The target is an ABM domain-containing protein from Alphaproteobacteria.

Target sequence: MSRKPVVRMAELEIDPDTLETYRALLTEEIEASLALEDGVLSLSAVSIRDNPNRIRILEVYADQEAYEAHLRTPHFLKYKNQTAHMVTSLTLIEVDPIAMRAKP

Starting antibody Fv, with VH and VL each numbered sequentially: VH: EVQLVQSGAEVKKPGSSVKVSCKASGYDFKYYIISWVRQAPGQGLEWMGEIVILFGITYYAQKFQGRVTITADESTSTAYMELSSLRSEDTAVYYCARALLDSNTIEYWGQGTLVTVSS VL: NFMLTQPHSVSESPGKTVTISCTRSSGSQGNANVQWYQQRPGSAPTTVIYRDSQRPSGVPDRFSGSIDSSSNSASLTISGLKTEDEADYYCQSFDFKKRVHVFGGGTKLTVL

The predicted pose of the binder on its target:
Amino acid sequence: MSRKPVVRMAELEIDPDTLETYRALLTEEIEASLALEDGVLSLSAVSIRDNPNRIRILEVYADQEAYEAHLRTPHFLKYKNQTAHMVTSLTLIEVDPIAMRAKP
Amino acid sequence: EVQLVQSGAEVKKPGSSVKVSCKASGYDFKYYIISWVRQAPGQGLEWMGEIVILFGITYYAQKFQGRVTITADESTSTAYMELSSLRSEDTAVYYCARALLDSNTIEYWGQGTLVTVSS
Amino acid sequence: NFMLTQPHSVSESPGKTVTISCTRSSGSQGNANVQWYQQRPGSAPTTVIYRDSQRPSGVPDRFSGSIDSSSNSASLTISGLKTEDEADYYCQSFDFKKRVHVFGGGTKLTVL
């Protein structure tokens, strides 16, 4: 029961005037999350080709507790605080995995 | 279990101020948002403002800017909403609610505090 | 900021299905998640749907939420309608540009 992964898609739109700064902050947050949090299994962020202000993030956490712990980390909080005015839209989409694989 | 318990009903005169408290339990208070919403008799829900507790950052609806102050005390896990220069149209039930930082989603509500402003 | 428009009232018989709409006036409904709250007379609101379609623990699966991009709206659907479902229902979303929460005007559901 306690080890059901949380898998979520974030869909964002970023103010074009702040996009470069946003991408740097997002990259910093993702790298810190993977390095410091065993419960963050994967964070994969991409932008839509020809629409670079449209961001998609596939988030995979070990369980609900891992996700909630992630929300309390200094690196996540810094990211949210510093990017709050850059984000013009955000939806979190609950998803069911079909297949998720990565090479070592 | 998440609970938000608010202070009791108040009767106030026009021109005065009211301070409503909201005590949280069952979760780690400082990592969330407390939002304040009011409802006048027979009317819908009206968002007033919120505090991002860990950062001490407040956001207010334009209608209440200058009259509302939202604060939090981490040591007591209690949020406060103070509304000044009260008028009869401020008669309402005032709710606190917990919101998530990641999506700005309001999810848990307090029981409400009736504030009556009577001349 | 945008407005969320709901029908003022809806009514339906026990056992039937009702759908309450929530239409966004400007910008895409996909710009922010939609929540739905139930408020019974004399009570505080409670969340019945969050993040468009998710049910909190304890909310029956006869409550469902959906988004229709073509009409720029969200919908709350209640199947197997029961008399205890008689309440006011509010949709809510977030305006990221103004950084404010926006509530719909509310819908009174009557179960006849």
């Amino acid at each position: 029961m306690s080890r059901k992964p949380v898998v979520r898609m974030a869909e964002l739109e970023i103010d074009p005037d702040t996009l470069e700064t946003y991408r740097a902050l997002l990259t910093e947050e993702i790298e810190a999350s993977l390095a410091l949090e065993d419960g963050v299994l994967s964070l994969s962020a991409v932008s839509i080709r020809d629409n670079p202000n449209r961001i998609r993030i596939l988030e995979v956490y070990a369980d609900q507790e891992a996700y909630e712990a992630h929300l309390r980390t200094p690196h996540f909080l810094k990211y949210k605080n510093q990017t709050a005015h850059m984000v013009t839209s955000l939806t979190l989409i609950e998803v069911d995995p079909i297949a998720m694989r990565a090479k070592p | 279990e998440v609970q938000l318990v608010q202070s009791g009903a108040e009767v106030k005169k026009p021109g005065s101020s009211v301070k409503v408290s909201c005590k949280a339990s069952g979760y780690d208070f400082k990592y969330y948002i407390i939002s304040w919403v009011r409802q006048a008799p027979g009317q819908g829900l009206e968002w007033m403002g919120e505090i991002v507790i860990l950062f001490g950052i407040t956001y207010y609806a334009q209608k209440f800017q200058g009259r509302v102050t939202i604060t939090a005390d981490e040591s007591t896990s209690t949020a406060y909403m103070e509304l000044s220069s009260l008028r009869s149209e401020d008669t309402a039930v005032y709710y606190c609610a917990r919101a998530l930082l990641d999506s700005n989603t309001i999810e848990y509500w307090g029981q409400g505090t009736l504030v009556t402003v009577s001349s | 900021n945008f407005m969320l428009t709901q029908p003022h009232s809806v009514s339906e018989s026990p056992g039937k299905t009702v759908t309450i709409s929530c239409t966004r006036s400007s910008g895409s409904q996909g710009n922010a998640n939609v929540q739905w709250y139930q408020q019974r007379p004399g009570s505080a609101p409670t969340t019945v749907i969050y993040r468009d379609s998710q049910r909190p623990s304890g909310v029956p699966d006869r409550f469902s939420g959906s988004i229709d991009s073509s009409s720029n709206s969200a919908s709350l659907t209640i199947s197997g309608l029961k008399t205890e479902d008689e309440a006011d229902y509010y949709c809510q979303s977030f305006d990221f540009k103004k950084r404010v929460h926006v509530f719909g005007g509310g819908t009174k559901l009557t179960v006849l």

Every structure and binding outcome described here is computed, not measured.

The first round combines VH D102->E/VL R99->I. VH D102 hydrogen-bonds to target Y67, forms a backbone hydrogen bond with K80 and rests against L71 and L92, while VL R99 bonds to the backbone of target A84. The pair is predicted to diminish binding sharply, and the starting design remains the parent. No reliable complex emerges, and this round alone cannot say which substitution is responsible.

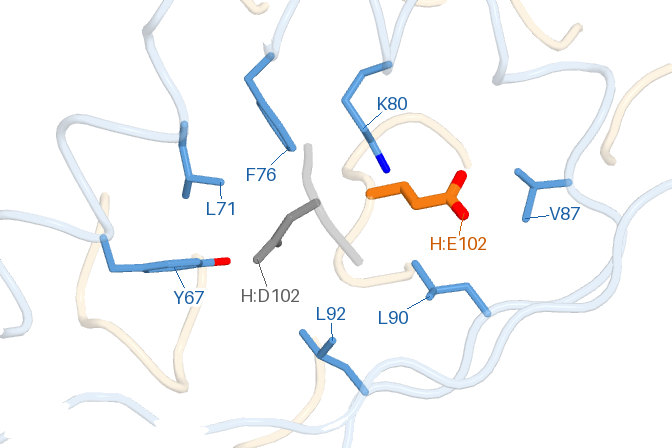
VH D102->E, with the old side chain in gray, the new one in orange and target residues including Y67, L71, K80 and L92 in blue. Only one of the repeated predictions is pictured each time, with dashes for its possible hydrogen bonds; the description keeps to bonds found in a majority of the models.

Round two tries VH D102->E/VL G30->R, pairing the same aspartate replacement with a change at a glycine that only grazes target T91. This combination is predicted to boost binding and becomes the parent. The longer VH E102 keeps the aspartate's contacts, adds packing against target Y67 and F76, and reaches a salt bridge with R8, though it also nears the like-charged E59. VL R30 still only grazes target T91. Neither substitution can take sole credit, but glutamate is evidently tolerated, which casts suspicion on VL R99->I in the first round.

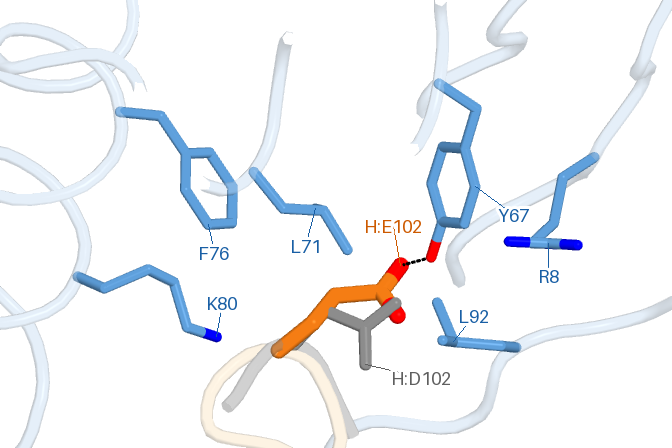
VH D102->E among target R8, Y67, L71, F76, K80 and L92.

Next, VH E102->I/VL R51->D replaces two salt-bridging residues: the glutamate paired with target R8, and an arginine that pairs with target E94 and lies against L92, close to R8. Predicted binding is greatly diminished, and the parent stands. The variant has no dependable binding mode. Isoleucine cannot make the glutamate's polar side-chain contacts, and aspartate would probably repel target E94, so either could contribute.

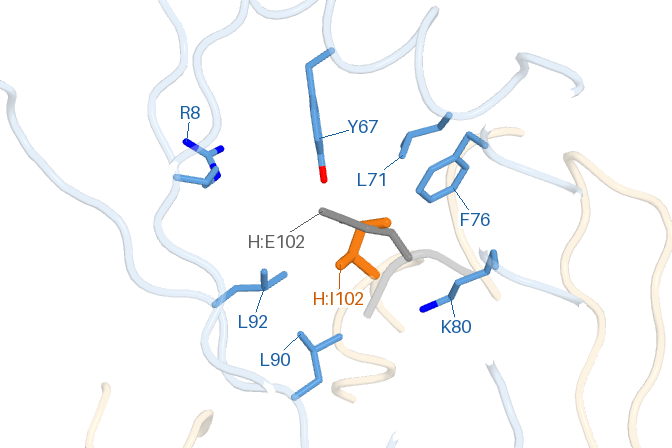
VH E102->I with nearby target residues, including R8, Y67, K80 and L92.

Round four makes VH S103->D, where serine sits against target L92. The substitution is predicted to boost binding and is carried forward. Aspartate touches the same leucine, so the contacts do not explain the gain. Its charge may suit a neighborhood that includes target R8 and VL R51.

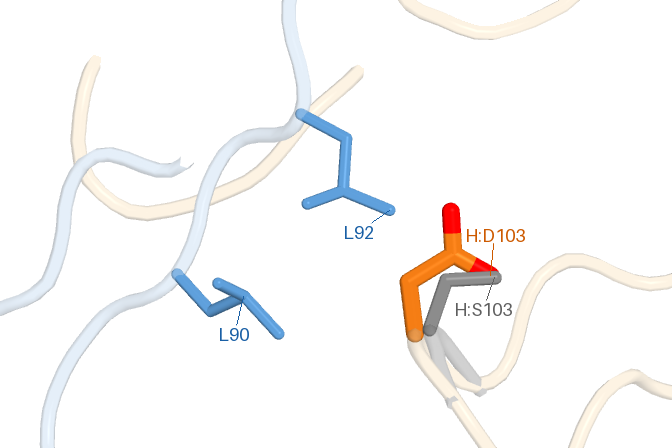
VH S103->D beside target L90 and L92.

In round five, VH E102->D shortens the acid that engages target R8 and Y67. Predicted binding is essentially unchanged, and the parent keeps glutamate. Aspartate gives up the bridge to target R8 and the contact with L92, but preserves the hydrogen bonds with Y67 and K80. That bridge therefore seems dispensable, and VL R30 may have contributed to the second round's gain.

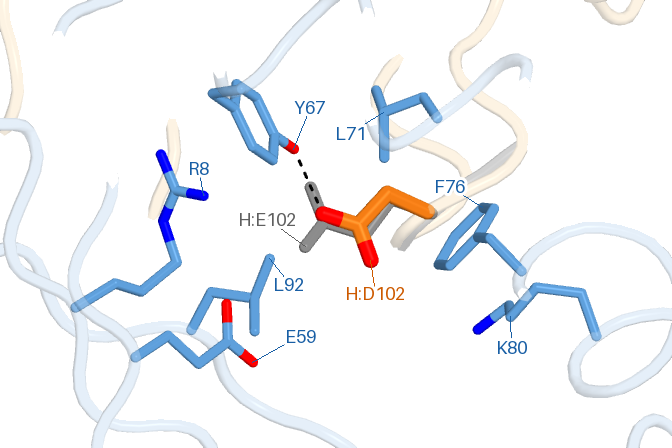
VH E102->D among target R8, E59, Y67, L71, F76, K80 and L92.

Round six, VL N33->R/F96->Y, concerns two residues along a target strand. The asparagine lies against target T91 and hydrogen-bonds to the backbone of L92, while the phenylalanine covers V87 through L90. Together the substitutions are predicted to diminish binding, and neither is kept. Arginine preserves the asparagine's contacts and VL R30 gains a backbone hydrogen bond with target T91, but tyrosine loses target V87 and VL R51 slips off target L92. The added bulk or polarity may disturb the fit along the strand.

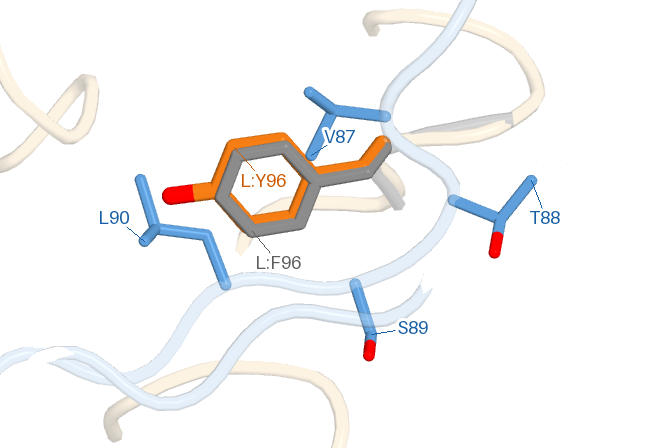
VL F96->Y against target V87, T88, S89 and L90.

VH D28->S/VL N33->F follows, changing an aspartate with no lasting target contact and the asparagine bonded to the backbone of target L92. Binding is predicted to diminish steeply, so the parent is retained. The complex cannot be modelled with confidence. Phenylalanine is the likelier cause, since its side chain cannot supply that hydrogen bond, although the pair does not isolate it.

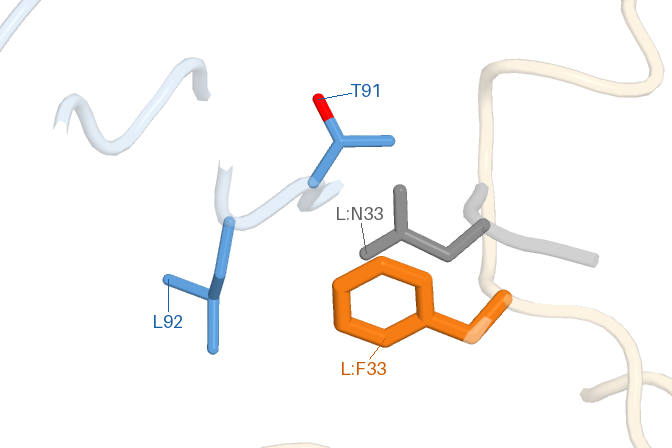
VL N33->F beside target T91 and L92.

Round eight applies VL N33->Y/F96->L to the asparagine at target T91 and L92 and the ring spanning V87 through L90. The calculation predicts severely diminished binding, and both substitutions are dropped. With no trustworthy structure to inspect, a plausible reading is that tyrosine crowds a site suited to a small amide while leucine covers too little of the strand.

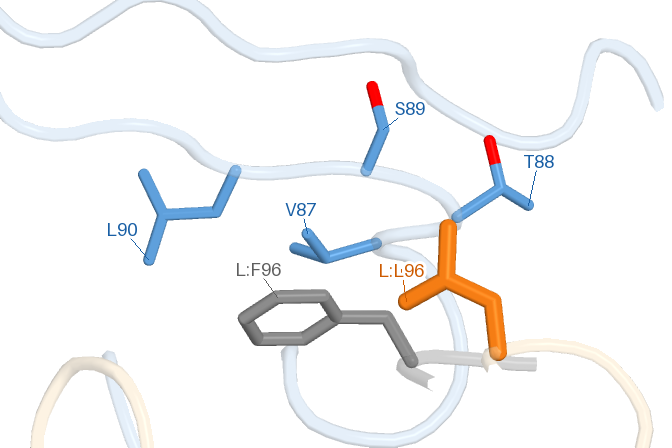
VL F96->L, laid onto the parent's pose, with target V87, T88, S89 and L90.

In round nine, VH L54->V trims a leucine that rests on L77 in a target helix. This is predicted to boost binding, and the variant becomes the parent. Valine touches the same residue, leaving no clear explanation in the contacts. Its shorter, beta-branched side chain may fit against the helix with less strain.

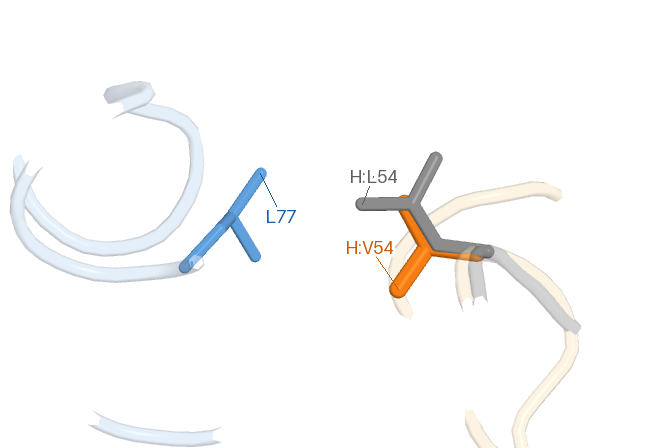
VH L54->V next to target L77.

Round ten makes VL A32->W, where alanine only brushes target L90 and T91. Predicted binding diminishes, and alanine stays. Tryptophan makes little contact itself, and both neighbors suffer: VL N31 loses its packing on target S89 and its backbone-to-backbone hydrogen bond with L90, while VL N33 comes away from target T91. The large ring probably pushes the loop off the strand.

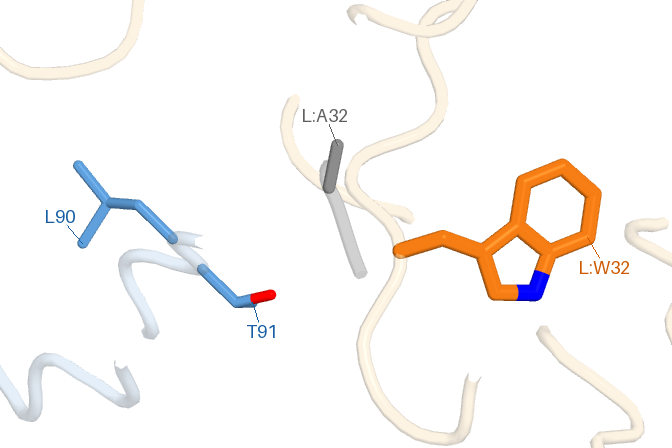
VL A32->W beside target L90 and T91.

VH Y59->N/VL F96->L then alters a tyrosine in faint contact with target H85 and the phenylalanine over target V87 through L90. The pair is predicted to diminish binding heavily and is set aside. Asparagine finds no stable partner, and leucine reaches only target S89 and L90, although VL N31 gains a backbone hydrogen bond with target S89. Reduced coverage of the strand is a likely cause, but the VH substitution may share the blame.

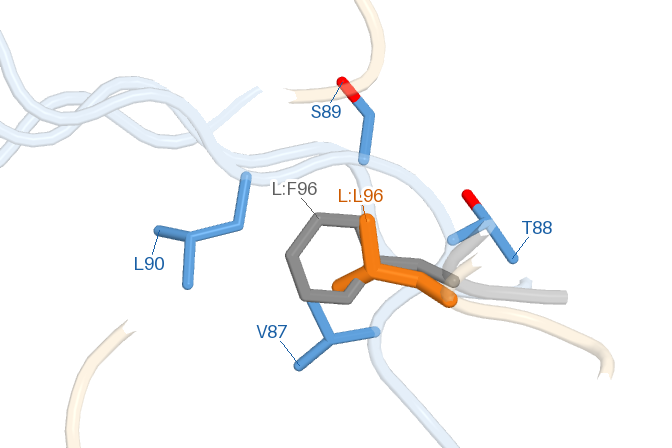
VL F96->L against target V87, T88, S89 and L90.

Round twelve, VH D103->R, reverses the charge of the aspartate resting on target L92. Modelled binding is drastically diminished, and the parent keeps aspartate. No convincing arrangement of the complex is found. The ranking of aspartate over serine over arginine suggests a preference for negative charge here, though arginine's size could also matter.

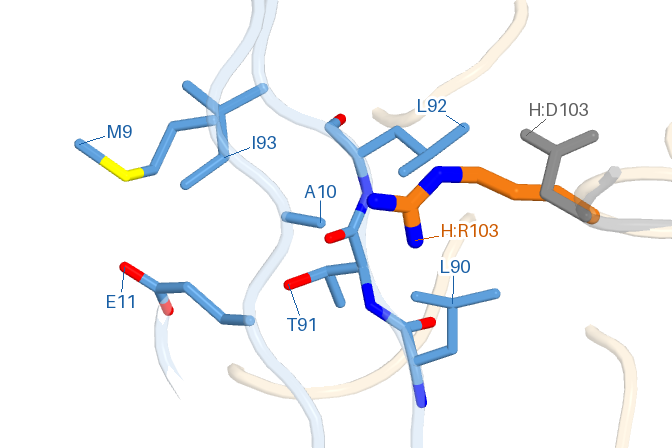
VH D103->R, laid onto the parent's pose, with target M9 through E11 and L90 through I93.

Round thirteen makes VL N33->F alone, replacing the amide that touches target T91 and bonds to the backbone of L92. By itself it is predicted to diminish binding strongly, and it is not adopted. The ring contacts both residues but lacks the hydrogen bond. VL R51 also loses target L92 and its salt bridge with E94, and VL Q54 parts from target E94. A new bridge from VH D28 to target R72 does not compensate. The asparagine appears to help seat this side of the interface, and its replacement could account for round seven.

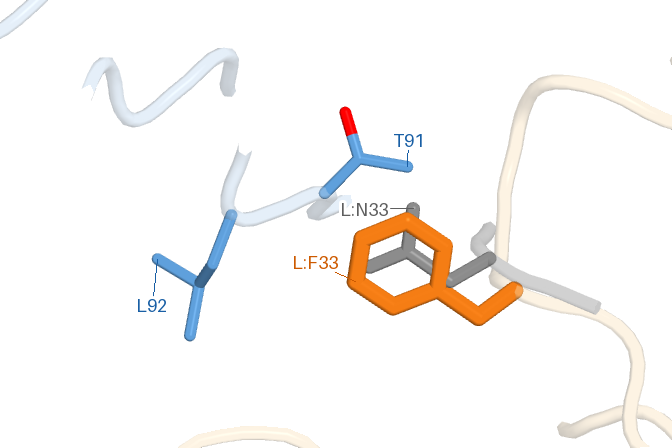
VL N33->F with target T91 and L92.

In round fourteen, VL R30->K exchanges basic residues at a position that skims target T91. Predicted binding holds about level, and arginine is retained. Lysine is equally peripheral, and VL F96 loses contact with target V87 at no evident cost. Either cation seems to serve, and that lost contact alone is unlikely to explain round six.

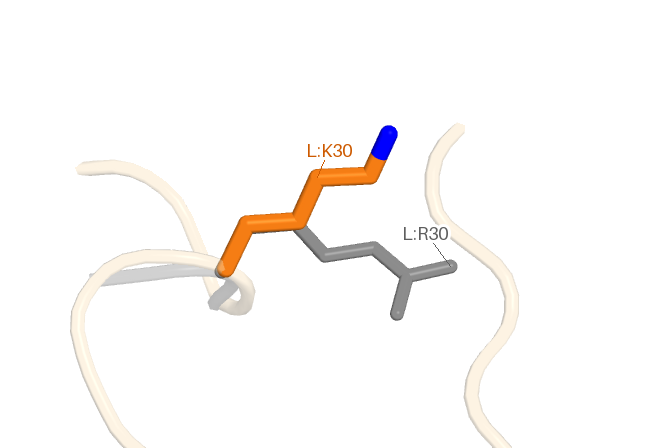
VL R30->K, with no target residue near enough to be drawn.

Round fifteen combines VH E102->D/VL A32->S, at the glutamate engaging target R8, Y67, K80 and L92 and the alanine brushing target L90 and T91. Binding is predicted to stay much the same, leaving the parent in place. Aspartate keeps the hydrogen bonds and forms a salt bridge with target K80 instead of R8, while serine makes the same light contacts as alanine. Apparently either acid suits the first site, and a small residue leaves the VL loop undisturbed.

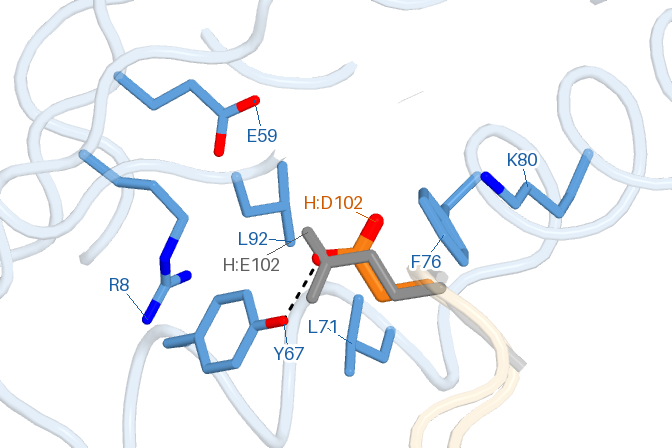
VH E102->D with surrounding target residues, including R8, E59, Y67 and K80.

The best design in the series is the parent from round nine, carrying VH L54->V/D102->E/S103->D and VL G30->R. Together these are predicted to boost binding greatly over the start, in a confidently modelled complex.

Final sequence: VH: EVQLVQSGAEVKKPGSSVKVSCKASGYDFKYYIISWVRQAPGQGLEWMGEIVIVFGITYYAQKFQGRVTITADESTSTAYMELSSLRSEDTAVYYCARALLEDNTIEYWGQGTLVTVSS VL: NFMLTQPHSVSESPGKTVTISCTRSSGSQRNANVQWYQQRPGSAPTTVIYRDSQRPSGVPDRFSGSIDSSSNSASLTISGLKTEDEADYYCQSFDFKKRVHVFGGGTKLTVL

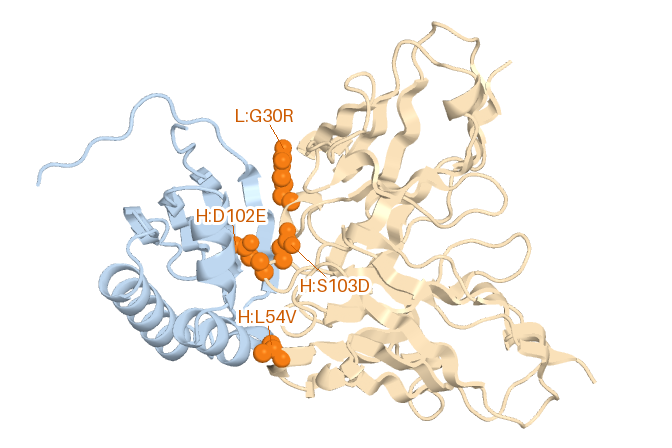
The whole final complex, with the target in pale blue, the binder in pale orange and the side chains that differ from the start as orange spheres.

The predictions favor a binder that follows the target closely from V87 to E94. VL N31 pairs backbone to backbone with target L90, the small amide of VL N33 bonds to the backbone of target L92, VL F96 lays a ring over target V87 through L90, and VL R51 meets target E94 with a positive charge. VL position 32 is best kept small, while position 30 accepts arginine or lysine.

On the target helices, the models favor an acid of either length at VH 102, bonded to target Y67, and a compact hydrophobic residue at VH 54, joining VH Y31 and F55 around target L77. Aspartate is preferred at VH 103, and VL R99, bonded to the backbone of target A84, is probably worth keeping. The predictions disfavor bulky rings at VL 32 or 33 and arginine at VH 103. On the weaker evidence of paired substitutions, they also discourage a smaller side chain at VL 96, an acid at VL 51 and a hydrophobic residue at VH 102.